# Designing a nanobody against a RelE/ParE family protein

The starting design was a 115-residue nanobody (VHH), modelled against a plasmid stabilization system protein of the RelE/ParE family from Mobiluncus mulieris. All structures and binding outcomes described here were computed, not measured.

Target sequence: MSDIYRVIYAPLAYLDLRDIYAYIALDLESPDAAQNQIDRIQDQVSTLEFMPYRHAVVDWEPWRSQEVHRLPVNRYVVFYTIDEPIRLVTVIRVVYSGRNLLALAARDS

Starting design: QLQLVESGGGLVQAGGSMRLSCAASRNIDVFNMGWHRQAPGKQRELVAKILFGAPKYADSVKGRFTISRDNTKNTVYLQMNSLKVEDTAVYYCAAFDLLTGETYWGQGTQVTVSS

The two are predicted to dock like this:
């Protein structure tokens, strides 16, 4: 039987999702595209209930040492951690891939 | 703890329309809100869910049902149009807390579609 993990979002990741939706729907005036993008991110995040180690740990510090995994979804990247003793996956950030990820990771660590 | 109370169910003829409401006991901003249904002898199934303004529908209801939310009233709606006999079920409001992973359920409301 496959192990099942509980998947949650950290507060900053929730805000990231809300900001992504608002930007696409309101600033880009594309509510259908916003709906599709949020749906796609949520669908991919839900798959982390199963085999969450299958996605690579990021290859830059400080998140490499903190064992932060990355899951690309279109032009966004989902970053998450795994607390194995309690079988918990926490999505810590969802960011546009063109953003300065090193600066972001340094600020969050 | 979140309490959910559904309303609006009842008897309707096939081809008709019905609107369900779900009132939450507190702010629903962090919740992925949804409607599920359970027909006699079947497992409970997702009908629709909505996060922010992003709805998702089961294939069997696309184009006929519309989910919406009004966060200022802590309320979620399901507009059901072009109802079919196979839509007959108990409809449950659900709230999935993105931050804790917990799911909260309402008591359910019966929808019966007669031919």
């Amino acid at each position: 039987m496959s192990d099942i993990y509980r998947v949650i979002y950290a507060p900053l990741a929730y805000l990231d999702l809300r900001d992504i939706y608002a930007y696409i729907a309101l600033d880009l005036e594309s509510p259908d595209a916003a709906q599709n993008q949020i749906d796609r991110i949520q669908d991919q995040v839900s798959t982390l209930e199963f085999m969450p180690y299958r996605h690579a740990v990021v290859d830059w510090e400080p998140w490499r040492s903190q064992e932060v995994h990355r899951l690309p979804v279109n032009r966004y990247v989902v970053f998450y951690t795994i607390d194995e003793p309690i079988r918990l996956v926490t999505v810590i950030r969802v960011v546009y891939s063109g953003r300065n990820l090193l600066a972001l990771a340094a600020r969050d660590s | 703890q979140l309490q959910l109370v559904e309303s609006g169910g009842g008897l309707v003829q096939a081809g008709g329309s019905m609107r369900l409401s779900c009132a939450a006991s507190r702010n629903i901003d962090v919740f992925n809100m949804g409607w599920h249904r359970q027909a006699p002898g079947k497992q409970r199934e997702l009908v629709a869910k909505i996060l922010f303004g992003a709805p998702k529908y089961a294939d069997s209801v696309k184009g006929r049902f519309t989910i919406s939310r009004d966060n200022t009233k802590n309320t979620v709606y399901l507009q059901m149009n072009s109802l079919k006999v196979e839509d007959t079920a108990v409809y449950y409001c659900a709230a999935f807390d993105l931050l804790t992973g917990e799911t909260y359920w309402g008591q359910g409301t019966q929808v019966t579609v007669s031919s």

Numbering runs sequentially along each chain, with no antibody scheme. In the binder's CDR2 loop, F52 lay against the target's helical residues Y14, L17, R18 and Y21. The binder's G53 backbone hydrogen-bonded to target Y21 and Q35, while A54 nestled against those residues and target I38. Binder L51 met target Q42, P55 met target Q35, and K56 formed salt bridges with target D39 and D43.

In CDR1, D29 and V30 contacted target Y14. CDR3 reached a strand of the target: L98 paired backbone to backbone with target Y9, L99 leaned on the nearby target P11, and the T100 backbone hydrogen-bonded to target R6. Each set of binder mutations was made on the best design so far, called the working design.

1. With D29M in CDR1 and L98F in CDR3, predicted binding weakened sharply. D29 had offered its backbone to target Y14, and L98 had rested on target Y9. The variant could not be placed reliably, so its contacts were unknown. A rigid ring at 98 may have disturbed the backbone pairing, although losing the charge at 29 could also have mattered. The starting design was kept.

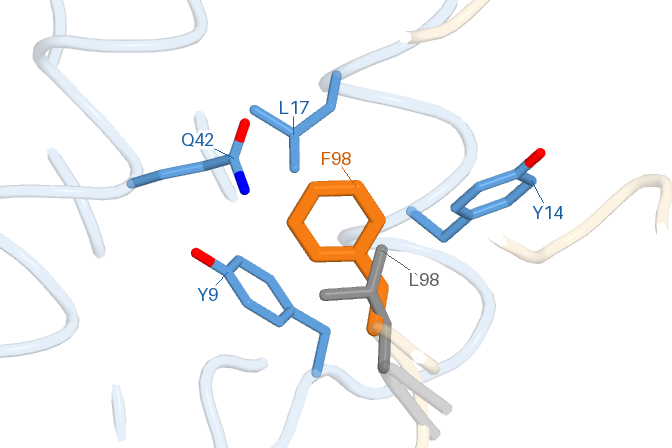
Binder mutation L98F near target Y9, Y14, L17 and Q42, with the old side chain gray, the new one orange and target residues blue. Here and below, any dashes link polar atoms that lie close in one sampled model; only those that persist from model to model count as bonds in the text.

2. In terms of binding the target, F52M and L98Y were predicted to make the binder far inferior to the working design. No dependable complex emerged, and both were dropped. Flexible methionine probably could not reproduce the flat face that F52 laid against the target helix from Y14 to Y21, while tyrosine again put an aromatic ring beside target Y9.

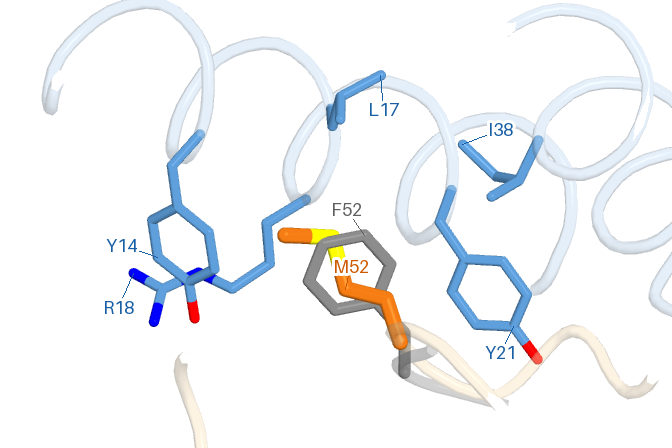
F52M, overlaid on the earlier design's pose, with target Y14, L17, R18, Y21 and I38.

3. The variant carrying K56G, F96N and L99D had much lower predicted affinity than the working design and was discarded. Its placement was uncertain. Glycine removed the positive charge facing target D39 and D43, and aspartate put a charge where leucine had covered the nonpolar target P11. Either seemed a plausible cost; F96 in CDR3 had only grazed target V7.

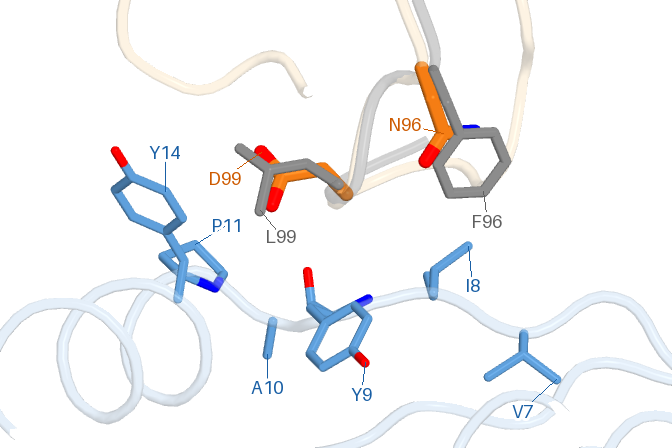
L99D and F96N beside target V7 through P11 and Y14.

4. The mutations V30I, G53V and A54S were flagged for a possible large loss of affinity. No clear binding mode was found, and none was retained. V30 had touched target Y14, while G53 and A54 had sat close to target Y21 and Q35. A branched valine and a polar serine may have suited that close approach poorly.

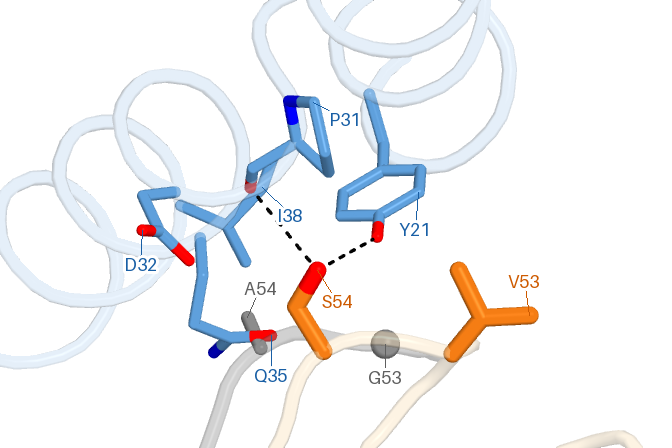
A54S and G53V with target Y21, P31, D32, Q35 and I38.

5. Introduced into the working design, F52Y, P55T and E102Y produced a large loss in modelled binding. The first added a hydroxyl to the ring lying on the target helix, the second removed a rigid proline beside target Q35, and the third altered a CDR3 residue that scarcely reached target R6. Without a trustworthy structure the cause stayed open, and the set was dropped.

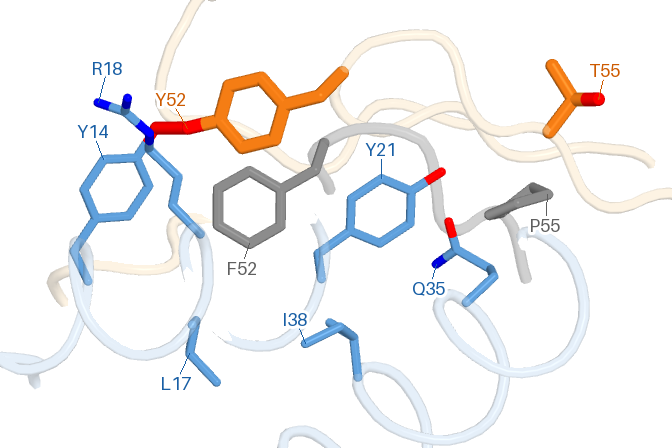
F52Y and P55T with target Y14, L17, R18, Y21 and Q35.

6. With L98Y, T100M and G101F, all in CDR3, computed binding fell steeply. This stretch had run along target R6, I8 and Y9, held largely by backbone hydrogen bonds. Such bonds need the chains to lie close, so added bulk may have pushed them apart, though the new arrangement was unresolved. The working design stood.

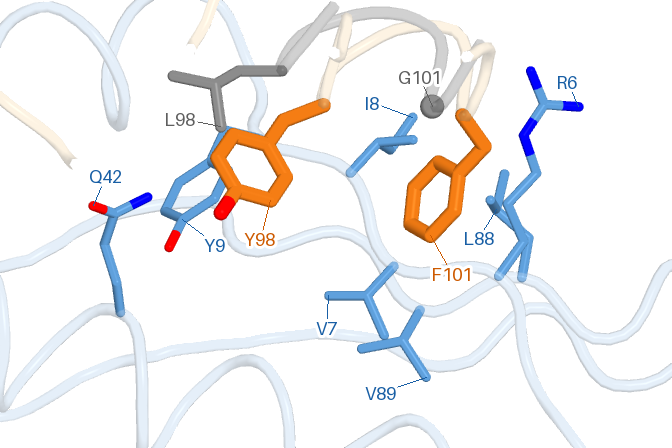
L98Y and G101F, overlaid on the earlier design's pose, with target R6 through Y9, L88 and V89.

7. For binding the target, F31Y, N32E and L98M were predicted to make the binder superior to the working design. In CDR1, N32 had only brushed target Q42, whereas the longer E32 hydrogen-bonded to it. M98 kept the backbone pairing and packing with target Y9 and also reached target Y14, plausibly because an unbranched, flexible chain adapts well to aromatic surfaces. Position 31 made no lasting contact before or after. The gain could not be divided among the mutations, and all three entered the working design.

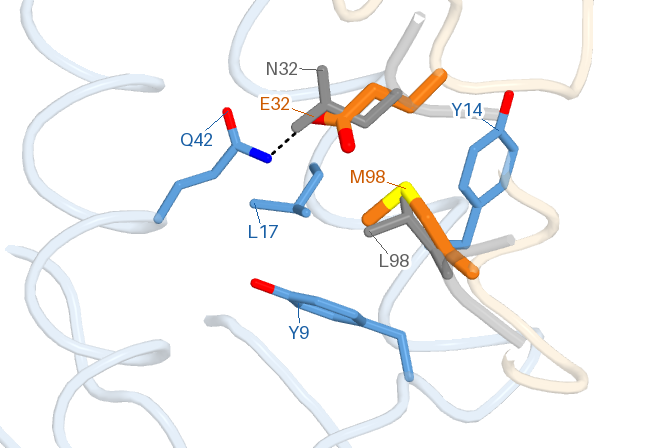
L98M and N32E with target Y9, Y14, L17 and Q42.

8. For the L51N and G53W variant, expected affinity was far below that of the working design. L51 had rested against target Q42, and the G53 backbone had bonded to target Q35. The variant had no reliable placement and was set aside. Tryptophan probably demanded room that glycine had not, while asparagine gave up leucine's nonpolar surface.

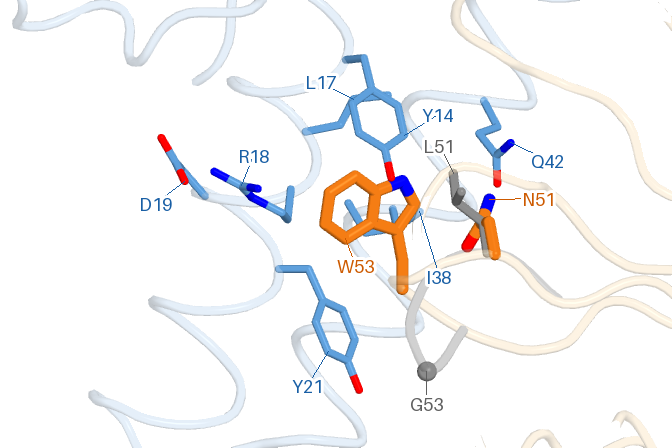
G53W and L51N, overlaid on the earlier design's pose, with target L17, R18, Y21, I38 and Q42.

9. V30G and F96R drew a flag for a possible affinity gain. In the working design V30 had only skimmed target Y14; G30 instead made a backbone hydrogen bond to it, perhaps because glycine let CDR1 bend closer. R96 made light contact with target V7 and Q42, where F96 had held no steady contact. Both mutations were carried forward.

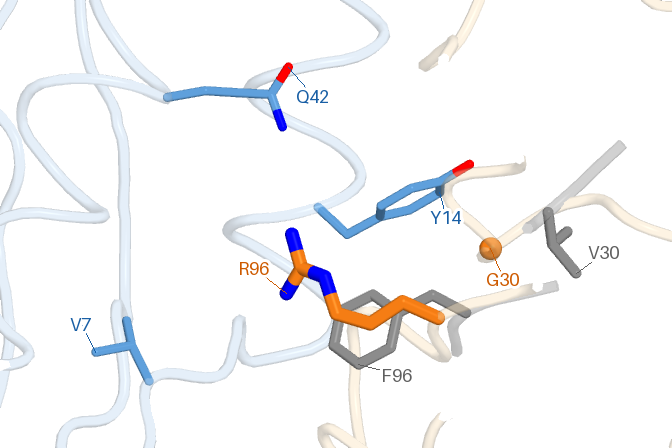
V30G and F96R with target V7, Y14 and Q42.

10. Placed in the working design, G30V and E32N produced a loss in predicted binding. Both restored starting residues. V30 lay against target Y14 in place of glycine's hydrogen bond, and N32 fell short of bonding to target Q42. Binder D29 regained a backbone bond to target Y14, apparently without compensating. This supported G30 and E32 as a pair, and they stayed.

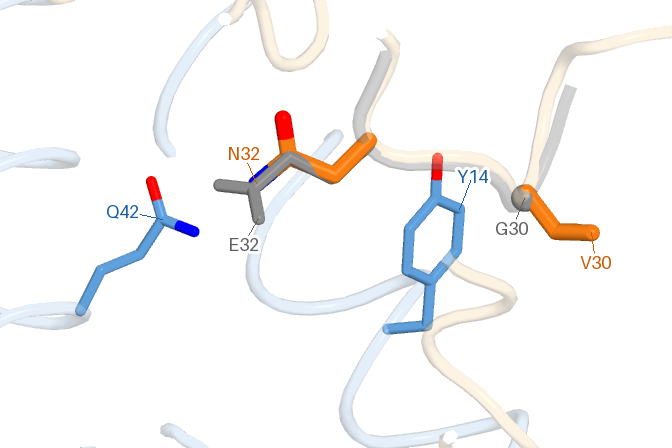
G30V and E32N with target Y14 and Q42.

11. With L51H and F52W, modelled binding weakened greatly. Histidine brought a polar ring to where leucine had met target Q42, and tryptophan enlarged the ring set among target Y14, L17, R18 and Y21. Aromatic character alone may not have sufficed at 52, but the complex was too uncertain to show why. Neither mutation was kept.

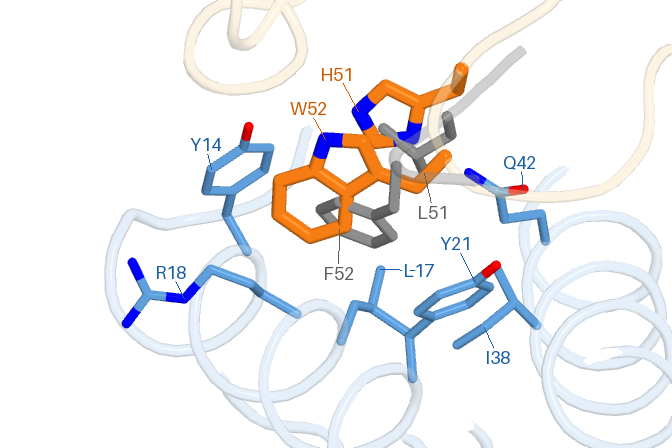
F52W and L51H with target Y14, L17, R18, Y21 and Q42.

12. In predicted binding, P55A and K56R made the binder superior to the working design. A55 made a backbone hydrogen bond to target Q35, against which proline had simply rested. R56 kept the salt bridges to target D39 and D43 and added packing against D39, which lysine had by then lost. Arginine's broad charged group may suit acids one helical turn apart. Both mutations joined the working design, their separate shares unknown.

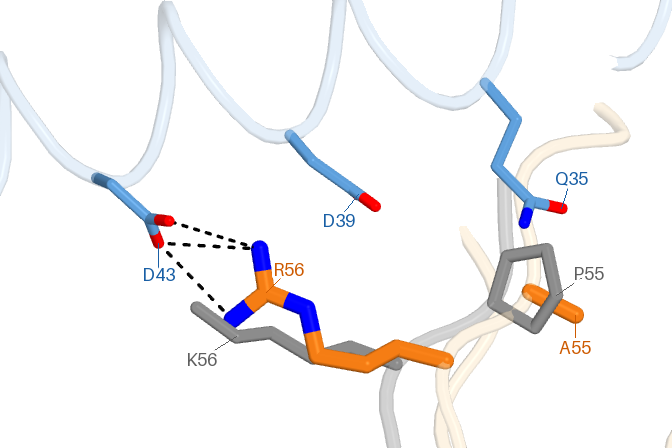
K56R and P55A with target Q35, D39 and D43.

13. The variant with E32D and A54L had far lower computed affinity than the working design and was dropped. D32 kept the charge but lost the hydrogen bond to target Q42, suggesting, as N32 had, that reach mattered. L54 retained alanine's contacts and added target A34, yet binder G53 lost its backbone bond to target Y21. The larger side chain may have levered the loop out of position.

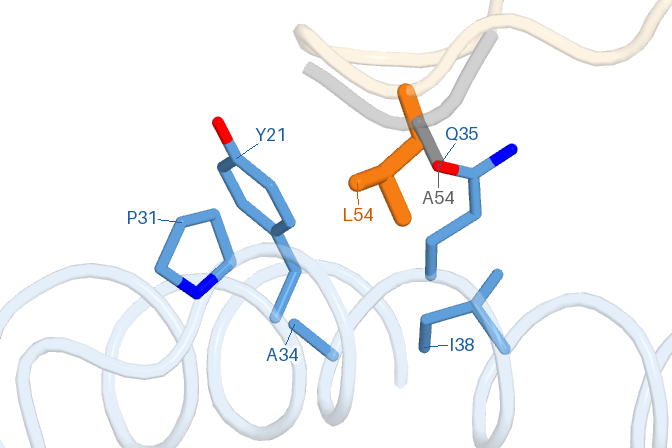
A54L with target Y21, P31, A34, Q35 and I38.

14. F52Y with G53E was flagged for a possible severe loss of affinity. The mutations added a hydroxyl to the ring on the target helix and a charged side chain where glycine's backbone had bonded to target Y21. Burying polar groups without partners is costly, which might explain the result, but no credible pose was available to check. Both were discarded.

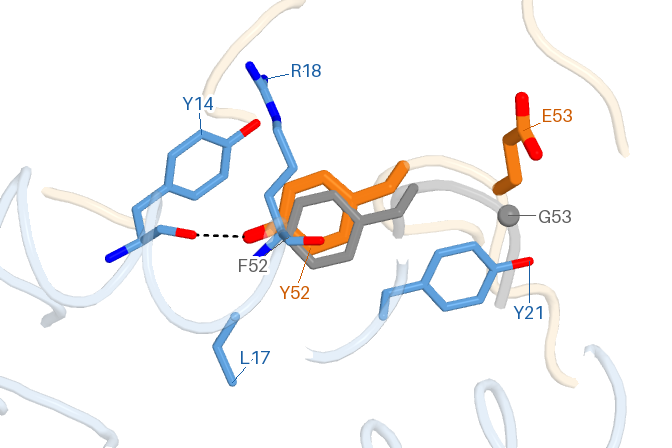
F52Y and G53E with target Y14, L17, R18 and Y21.

15. Brought into the working design, F52H and G101I produced a large loss in expected binding. Histidine, smaller and more polar than phenylalanine, probably covered target L17 and its neighbours less well. Isoleucine added bulk where G101 had passed lightly over target R6 and I8. The variant's position could not be settled, and the working design remained.

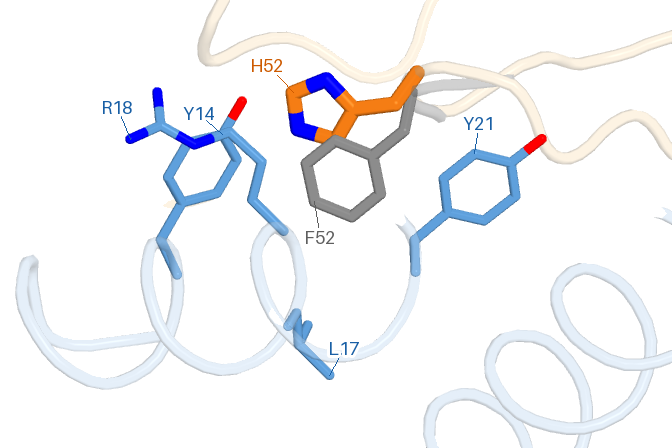
F52H, overlaid on the earlier design's pose, with target Y14, L17, R18 and Y21.

16. With D29N, R56N and R96I, predicted binding dropped sharply. D29 had by now formed a hydrogen bond with target Y14 and a salt bridge with target R18. R56 had paired with target D39 and D43, and R96 had just reached target Q42. Neutral replacements cannot form salt bridges, a likely cost, although the new contacts were undetermined. The charged residues stayed.

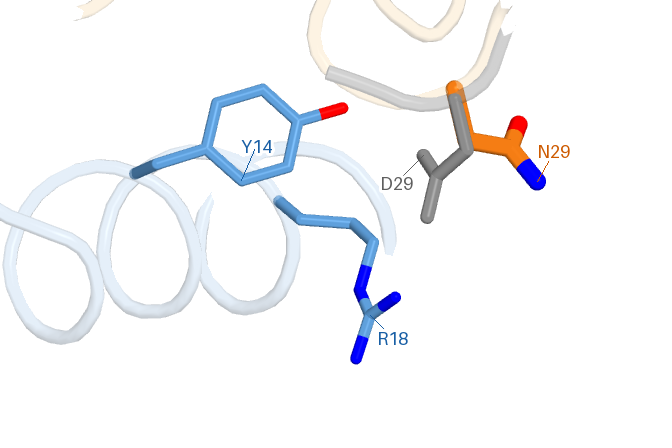
D29N, overlaid on the earlier design's pose, with target Y14 and R18.

17. As for binding the target, A55P, D97N and T103N were predicted to leave the binder on par with the working design. P55 kept the backbone hydrogen bond to target Q35 and also lay against it, while CDR3 positions 97 and 103 had no steady contact in either form. Position 55 therefore seemed to accept both alanine and proline. The working design was unchanged.

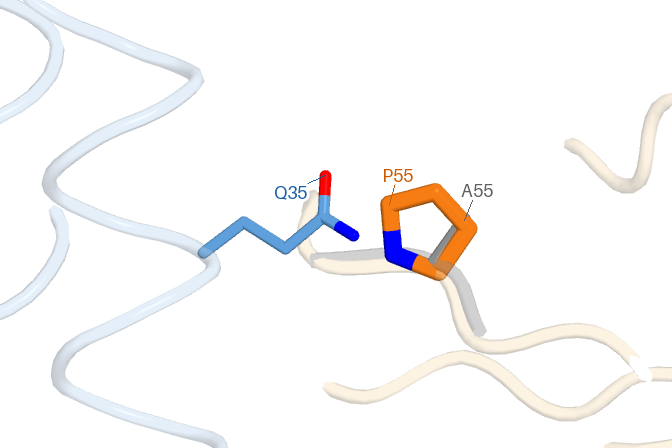
A55P with target Q35.

18. The G30A, G53E and A55P variant showed much lower predicted affinity than the working design and was not adopted. A30 and P55 exchanged backbone hydrogen bonds for simple packing against target Y14 and Q35, respectively. E53 kept the backbone bond to target Y21 and lay against that residue. Binder D29 lost its salt bridge to target R18 and bonded to target Y14 only through its backbone. Since P55 had been tolerated in design 17, a shifted CDR1 or the glutamate at 53 seemed the likelier cause.

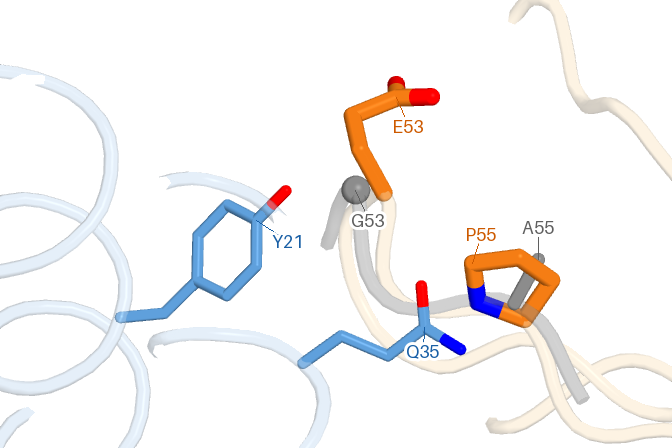
G53E and A55P with target Y21 and Q35.

19. A54G and L99V were flagged for a possible large affinity loss. Without alanine's methyl group, G54 lost target I38 and only grazed target Y21 and Q35. The shorter V99 still met target P11 but no longer reached target Y14, as L99 had. Both trims probably left nonpolar surface uncovered, and neither was kept.

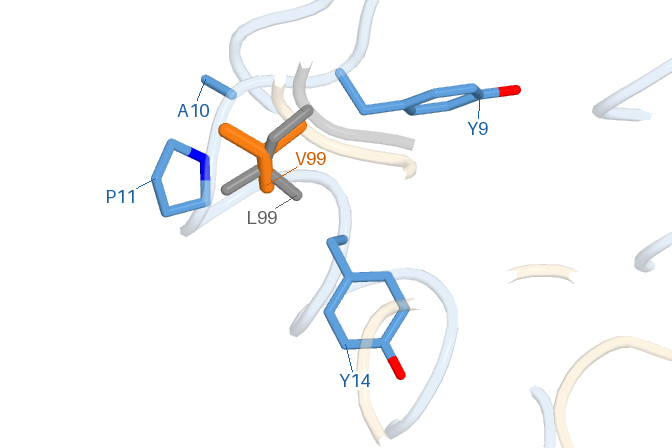
L99V with target Y9, A10, P11 and Y14.

The best design overall was design 12, carrying V30G, F31Y, N32E, P55A, K56R, F96R and L98M. It was predicted to bind far better than the start, and its interface was modelled with confidence.

Final design: QLQLVESGGGLVQAGGSMRLSCAASRNIDGYEMGWHRQAPGKQRELVAKILFGAARYADSVKGRFTISRDNTKNTVYLQMNSLKVEDTAVYYCAARDMLTGETYWGQGTQVTVSS

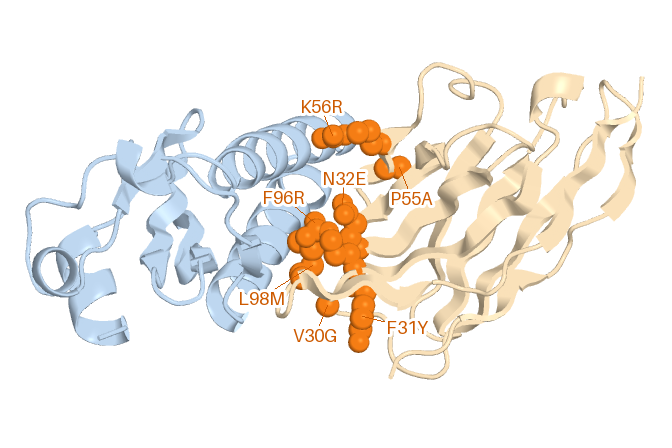
The whole final complex, with the target pale blue, the binder pale orange and side chains that differ from the start as orange spheres.

Against this target's helices, the predictions favored a closely fitted CDR2: phenylalanine at 52 on target Y14, L17, R18 and Y21, glycine at 53, alanine at 54, and alanine or proline at 55. Around that core they favored complementary charges, with arginine at 56 facing target D39 and D43 and aspartate at 29 facing target R18. Glycine at 30 and glutamate at 32 supplied hydrogen bonds to target Y14 and Q42. In CDR3, they favored methionine at 98 and leucine at 99, both reaching target Y14, with backbone bonds from 98 and 100 to target Y9 and R6.

The predictions argued against replacing binder F52, adding a side chain at 53, resizing 54, shortening 32 or 99, neutralizing 29 or 56, and placing rings at 98 or bulk at 101. Because every design changed several residues at once, each of these preferences remained an inference from combinations.